# Side-chain swaps in a minibinder against a MarR-type protein

The target was an HTH marR-type domain-containing protein from Actinomycetota.

Target sequence: MDQSEKVKQVLRLQEELIHHRAMLDAGPWLELNMSTPQLKALLLISEEDAIRMRELARKLGGSFSNATVLVDRLVERGLVERMMEPQDRRVVLVHATEDGRLLIEQLVTSWRSLTEALLKGLSPEDLETVRKALGILVNAAQDRDKAEE

Starting minibinder: SLFPFFDFRSFVGALQSPAFREFLVRMARVYRRRGGPERAATRRFLRYELEDAPDEPPEFVEQLRRLL

The two are predicted to dock like this:
């Protein structure tokens, strides 16, 4: 197998891993009664103390009006709130409520626990192989970051 | 990040990609065939997805609608 085919195989395996995670973890997602656009919006909002509506719309990649609808849904659920920027009251900011931050924290924690369970199911030999493989990728990414400086 | 398998935030960032849309349709078909609580949960999820997907490709929206 040549290098080009090995690269394609690595990329395919990454896609398969993502799909398996989505299938294994779909239950908790489906029980939230929350669309994936809503979840993405909540996550983006929770990453900052507050985010401007225009910036949120840009990060979501859709229309401004669609971003407004998503925020309305999250406000209705008590997960986010709107506010005005202190320096300019014409600027609308959005931030996660305590309930919104808690929901994201619970999802992150659940994801981590499932990942840990999968890794603990590996033999010590296989786990070491995975650790080495990930280390190689981390080093390659760091080398490219330094070269771009 | 580079590792959606290990990192929830990276996984959510990968949602709404063309590959994920195809996967979502496949997942919905599997759960629809199985029946029971999983089918009901999948139908609720698809209704929410359709409500928030006005900018999605028409063929994807139609595929989801057929699974309701």
């Amino acid at each position: 197998m040549d290098q080009s085919e090995k690269v394609k195989q690595v990329l395919r395996l990454q896609e398969e891993l993502i799909h398996h995670r989505a299938m294994l973890d779909a239950g908790p997602w489906l029980e939230l009664n929350m669309s994936t656009p809503q979840l993405k919006a909540l996550l983006l909002i929770s990453e900052e103390d507050a985010i401007r509506m225009r910036e949120l719309a840009r990060k979501l990649g859709g229309s401004f009006s669609n971003a407004t609808v998503l925020v309305d849904r999250l406000v209705e659920r008590g997960l986010v709130e709107r506010m005005m920027e202190p320096q300019d009251r014409r600027v609308v900011l959005v931030h996660a409520t305590e309930d919104g931050r808690l929901l994201i924290e619970q999802l992150v924690t659940s994801w981590r626990s499932l990942t840990e369970a999968l890794l603990k199911g590996l033999s010590p030999e296989d786990l070491e192989t995975v650790r080495k493989a990930l280390g190689i990728l981390v080093n390659a990414a760091q080398d490219r970051d330094k070269a771009e400086e | 990040s580079l590792f959606p398998f290990f990192d929830f935030r990276s996984f959510v960032g990968a949602l709404q990609s063309p590959a994920f849309r195809e996967f979502l349709v496949r997942m919905a078909r599997v759960y629809r065939r199985r029946g029971g609580p999983e089918r009901a949960a999948t139908r609720r999820f698809l209704r929410y997805e359709l409500e928030d997907a006005p900018d999605e490709p028409p063929e994807f929206v139609e595929q989801l609608r057929r699974l309701l």

All structures and binding changes described here were computed predictions, not measurements.

Mutant 1. F5R replaced a binder loop residue that lay against target Leu17, Arg21 and Leu118. Predicted binding was about the same, and the starting design remained the baseline. The binder shifted: its Arg5 met target Val108 and its Phe6 lost contacts, while its Asp7 gained a possibly compensating salt bridge to target Arg21.

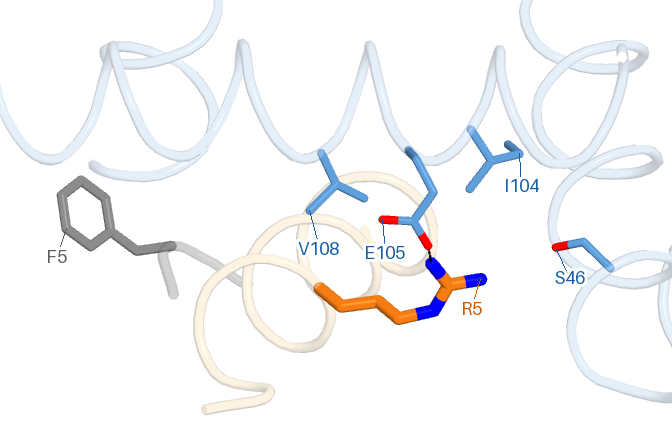
F5R near target Ile104, Glu105 and Val108, with the old side chain gray (overlaid on the new pose), the new one orange and target residues blue. Throughout, dashed lines are the polar contacts of just the one model drawn; the text goes by what most predictions agree on, which may be fewer bonds.

Mutant 2. D7V changed a loop aspartate that only grazed target Trp111. Modelled binding hardly moved, and the swap was dropped. In a shifted pose, valine rested on Trp111, but binder Phe5 left target Leu17 and Arg21, suggesting an even trade.

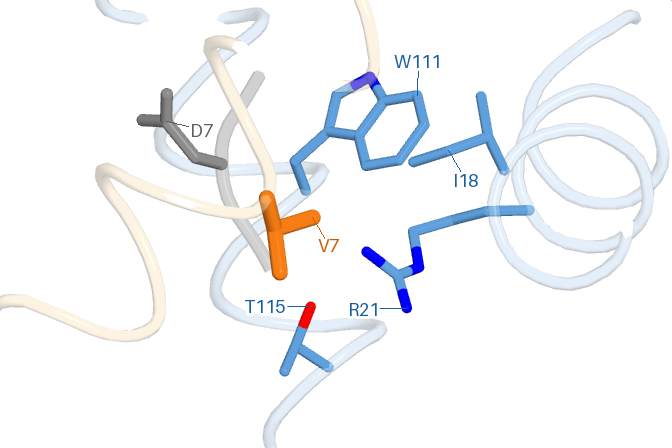
D7V with target Ile18, Arg21, Trp111 and Thr115.

Mutant 3. M27L+E49Q+D52E altered binder Met27, which had no steady partner, and two acids in helix 3: Glu49, hydrogen-bonded to target Thr36, and Asp52, bonded to target Ser35 and Gln38. The mutant was predicted to bind like the baseline and was set aside. Leu27 reached target Met23, Gln49 bonded to the target backbone, and Glu52 paired with target Arg73. The polar network apparently tolerated these similar side chains.

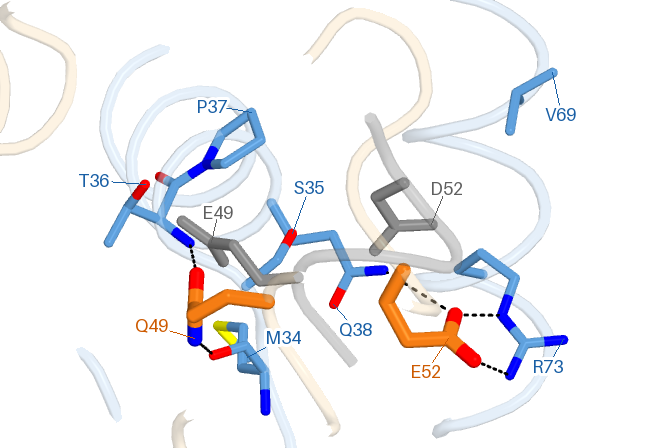
D52E and E49Q with target Met34, Ser35, Thr36, Gln38 and Arg73.

Mutant 4. L15I reshaped a loop leucine touching target Trp29 and Thr36. Predicted binding held steady, and leucine stayed. Isoleucine kept both partners, so the position of the branch seemed to matter little.

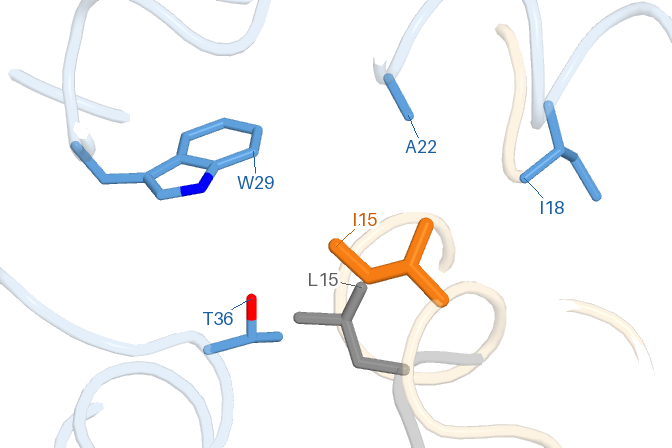
L15I with target Ile18, Ala22, Trp29 and Thr36.

Mutant 5. R44K exchanged a helix 3 arginine that brushed target Leu30. With no real change in computed binding, the baseline stood. Lysine hydrogen-bonded to the Leu30 backbone, a bond perhaps worth little in competition with water.

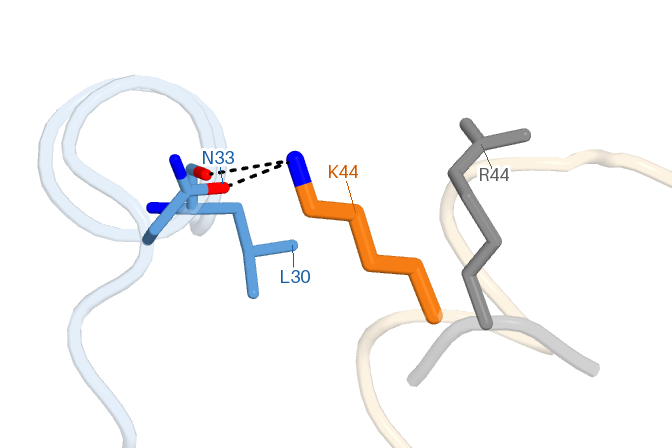
R44K near target Leu30 and Asn33, with the old binder overlaid on the new pose.

Mutant 6. Y48W enlarged a helix 3 ring resting on target Asn33 and Ser35. This mutant was predicted to bind about equally well and was not kept. Tryptophan retained only Asn33, and a new salt bridge from binder Glu51 to target Arg73 brought no evident net gain.

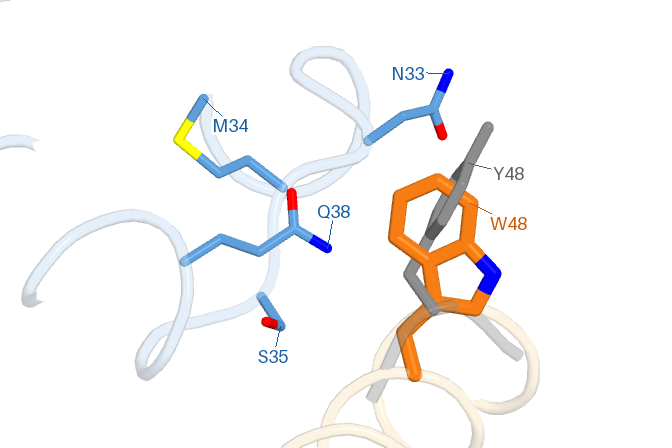
Y48W with target Asn33, Met34, Ser35 and Gln38.

Mutant 7. Y48M replaced the same tyrosine beside target Asn33 and Ser35. The mutant was predicted to bind better and became the baseline. Methionine lay along target Asn33 and Met34, while binder Phe20 and Tyr31 gained contacts elsewhere. A flexible, unbranched chain probably followed this target loop more easily than either ring.

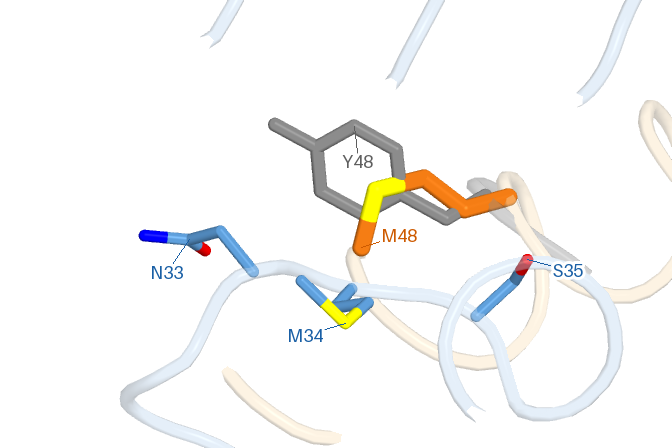
Y48M with target Asn33, Met34 and Ser35.

Mutant 8. R9L+M48L+D55V changed binder Arg9, which touched target Leu43; Met48, on target Asn33 and Met34; and Asp55, which skimmed target Ser63. Predicted binding was worse, and all three swaps were discarded. Both leucines kept those partners, but Val55 found none, and binder Phe8 moved from target Leu39 to Leu43. Lost charges or branching at position 48 could have been responsible.

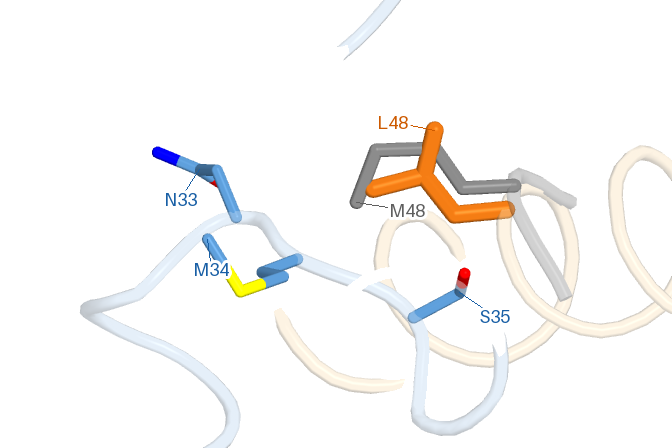
M48L with target Asn33, Met34 and Ser35.

Mutant 9. A14S+P54G altered a helix 1 alanine with no lasting contact and a loop proline lying on target Asn66. The pair was predicted to bind better and was carried forward. Ser14 made no steady contact and Gly54 scarcely reached Asn66, but binder Leu2, Gln16 and Tyr31 gained target Gln14, Pro37 and Met23, respectively. A freer loop may have let the binder settle, though neither swap was tested alone.

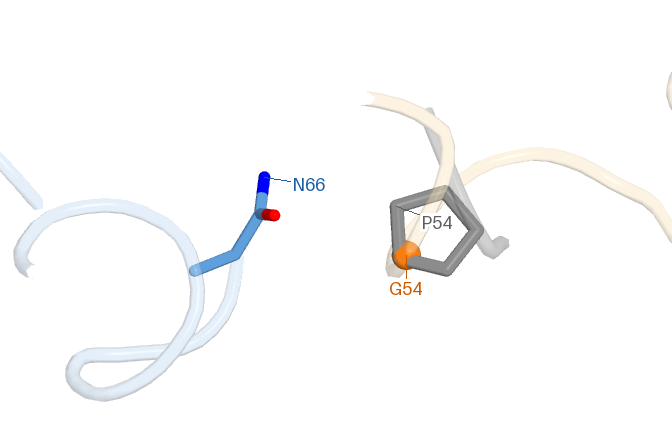
P54G with target Asn66.

Mutant 10. D7F+D52Y put aromatic rings in place of binder Asp7, in marginal contact with target Trp111, and Asp52, which hydrogen-bonded to target Ser35 and Gln38 and now formed a salt bridge with Arg73. The mutant was predicted to bind far worse and was rejected. Phe7 met target Arg21, while Tyr52 leaned on target Gln38, Val69 and Leu70 without any of the aspartate's polar bonds. Losing that network was the likeliest cause, although Phe7 may have contributed.

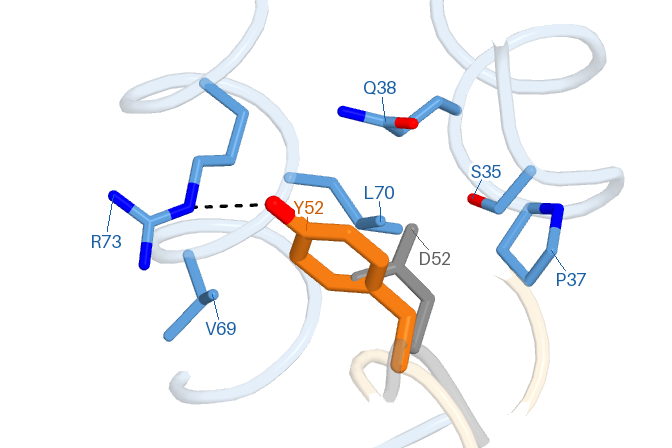
D52Y with target Ser35, Gln38, Val69, Leu70 and Arg73.

Mutant 11. F8M+L15Y+E49H changed binder Phe8, nestled among target Leu39, Leu107, Val108 and Trp111, along with Leu15 and Glu49, both on target Thr36. Modelled binding was much worse, so the baseline stayed. Met8 still occupied the hydrophobic patch, Tyr15 spread to target Pro37 and Lys40, and His49 touched Pro37 but made no hydrogen bonds to Thr36. The missing bonds, the lost ring at position 8 and the added bulk at 15 were all plausible causes.

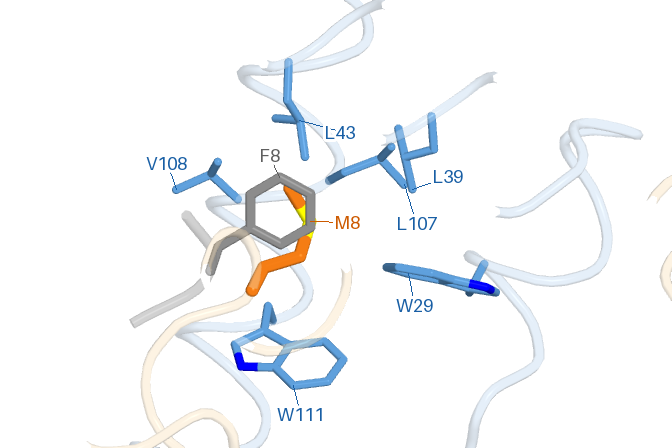
F8M with target Trp29, Leu39, Leu43, Leu107, Val108 and Trp111.

Mutant 12. A41K+R44A moved a positive charge along binder helix 3, where Ala41 touched target Leu30 and Arg44 just reached target Asn33. Predicted binding stayed level, and neither swap was retained. Lys41 added a salt bridge to target Glu31, while Ala44 had no stable contact. The cost of stripping water from the charges may have offset their attraction.

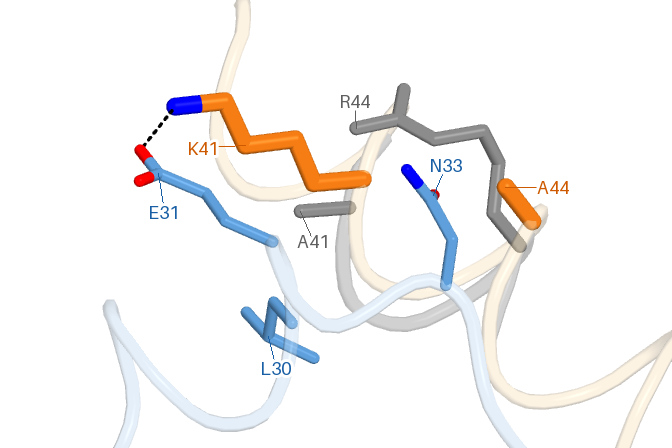
A41K and R44A with target Leu30, Glu31 and Asn33.

Mutant 13. F45H replaced a helix 3 phenylalanine set against target Trp29, Leu30 and Thr36. The mutant was predicted to bind worse, and phenylalanine was kept. Histidine hydrogen-bonded to Trp29 and stayed on Leu30 but lost Thr36. This largely nonpolar spot appeared to prefer a larger, greasier ring to an extra hydrogen bond.

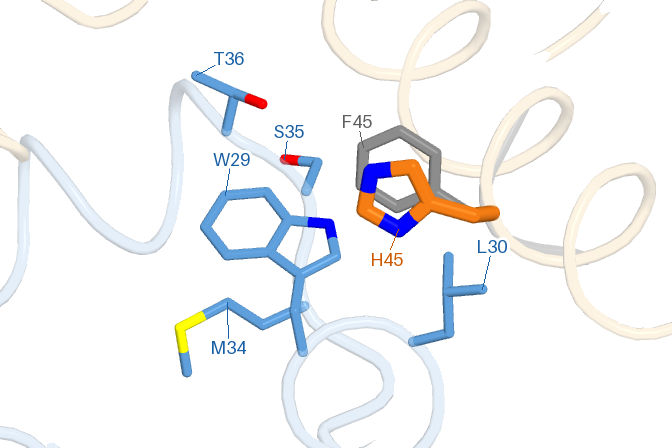
F45H with target Trp29, Leu30, Met34, Ser35 and Thr36.

Mutant 14. F6L trimmed a loop residue spanning target Thr115, Leu119 and Leu134. Computed binding was essentially unchanged, and the swap was not adopted. Leucine kept only Thr115, and binder Phe5 also lost packing. The contacts did not explain why this cost so little.

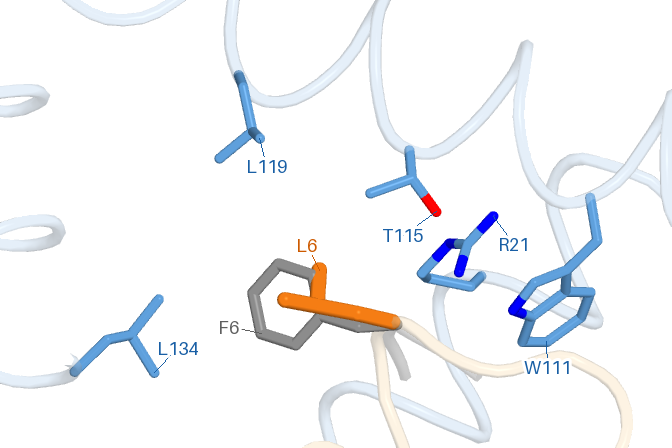
F6L with target Arg21, Trp111, Thr115, Leu119 and Leu134.

Mutant 15. V25L+M27L+R47L placed leucines in binder helices 2 and 3. Of the old residues, only Met27 had steady partners, target Met23 and Trp29. The mutant was predicted to bind better and became the baseline. Leu27 kept Met23, while Leu25 and Leu47 stayed off the interface. Elsewhere, binder Leu2, Phe5 and Gln16 gained contacts with target Ala141, Ile18 and Thr36, respectively. Since M27L had appeared in a neutral combination, an indirect effect of the other leucines on the binder's helices was plausible but unproven.

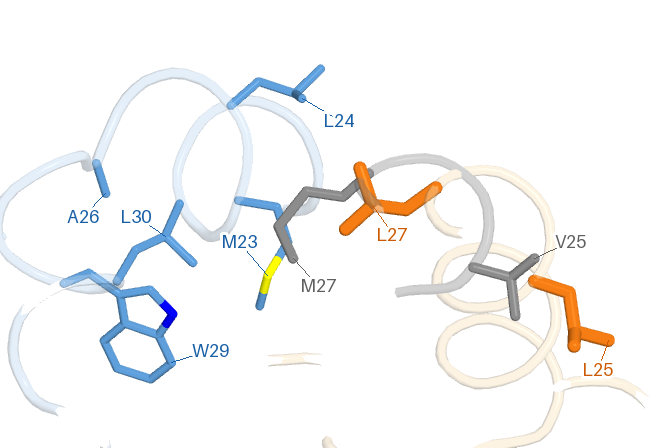
M27L and V25L with target Met23, Leu24, Ala26, Trp29 and Leu30.

Mutant 16. V30T+F60W changed residues in binder helices 2 and 4, neither in steady contact with the target. Predicted binding was much the same, and the pair was left out. The new side chains also lay off the interface, which probably explained the indifference.

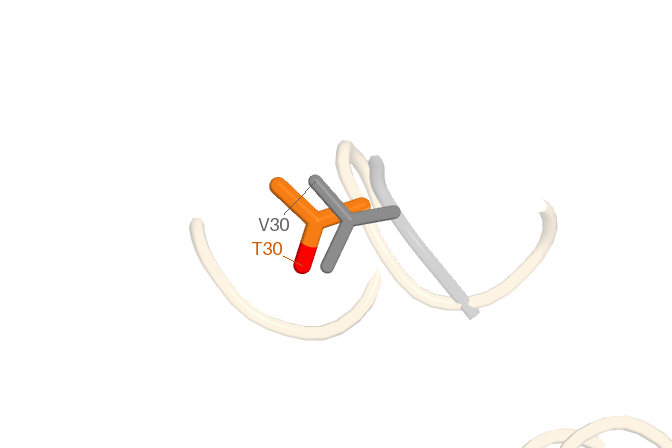
V30T, with no target residue near enough to be drawn.

The best design was mutant 15, which carried A14S+V25L+M27L+R47L+Y48M+P54G. It was predicted to bind far better than the starting design, with a confidently modelled interface.

Final sequence: SLFPFFDFRSFVGSLQSPAFREFLLRLARVYRRRGGPERAATRRFLLMELEDAGDEPPEFVEQLRRLL

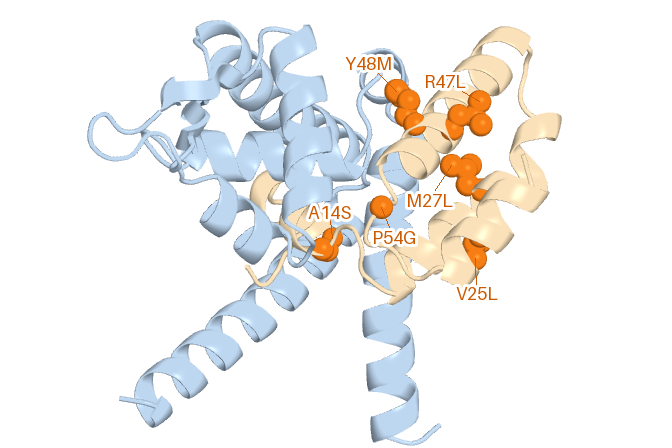
The final complex, with the target pale blue, the binder pale orange and side chains that differ from the start as orange spheres.

The predictions favored a binder that combined broad hydrophobic cover with a compact polar anchor. Binder Phe3, Phe5, Phe6, Phe8, Phe11 and Val12 covered a target surface including Ile18, Leu39, Trp111 and Leu134, although positions 5 and 6 each tolerated a swap. The anchor joined binder Glu49 to target Thr36, and binder Asp52 to target Ser35, Gln38 and Arg73; glutamine at 49 with glutamate at 52 also served. Nearby, the predictions preferred phenylalanine to histidine at binder position 45, and methionine to an aromatic ring at 48, the only gain traced to a single swap. Ser14 with Gly54, and the leucines at 25, 27 and 47, were favored as groups.

The predictions disfavored combinations that put rings at the anchor positions, one of which also removed Phe8, and the combination that replaced binder Arg9, Met48 and Asp55 with branched hydrophobic residues. An added salt bridge or hydrogen bond was not in itself enough to improve predicted binding.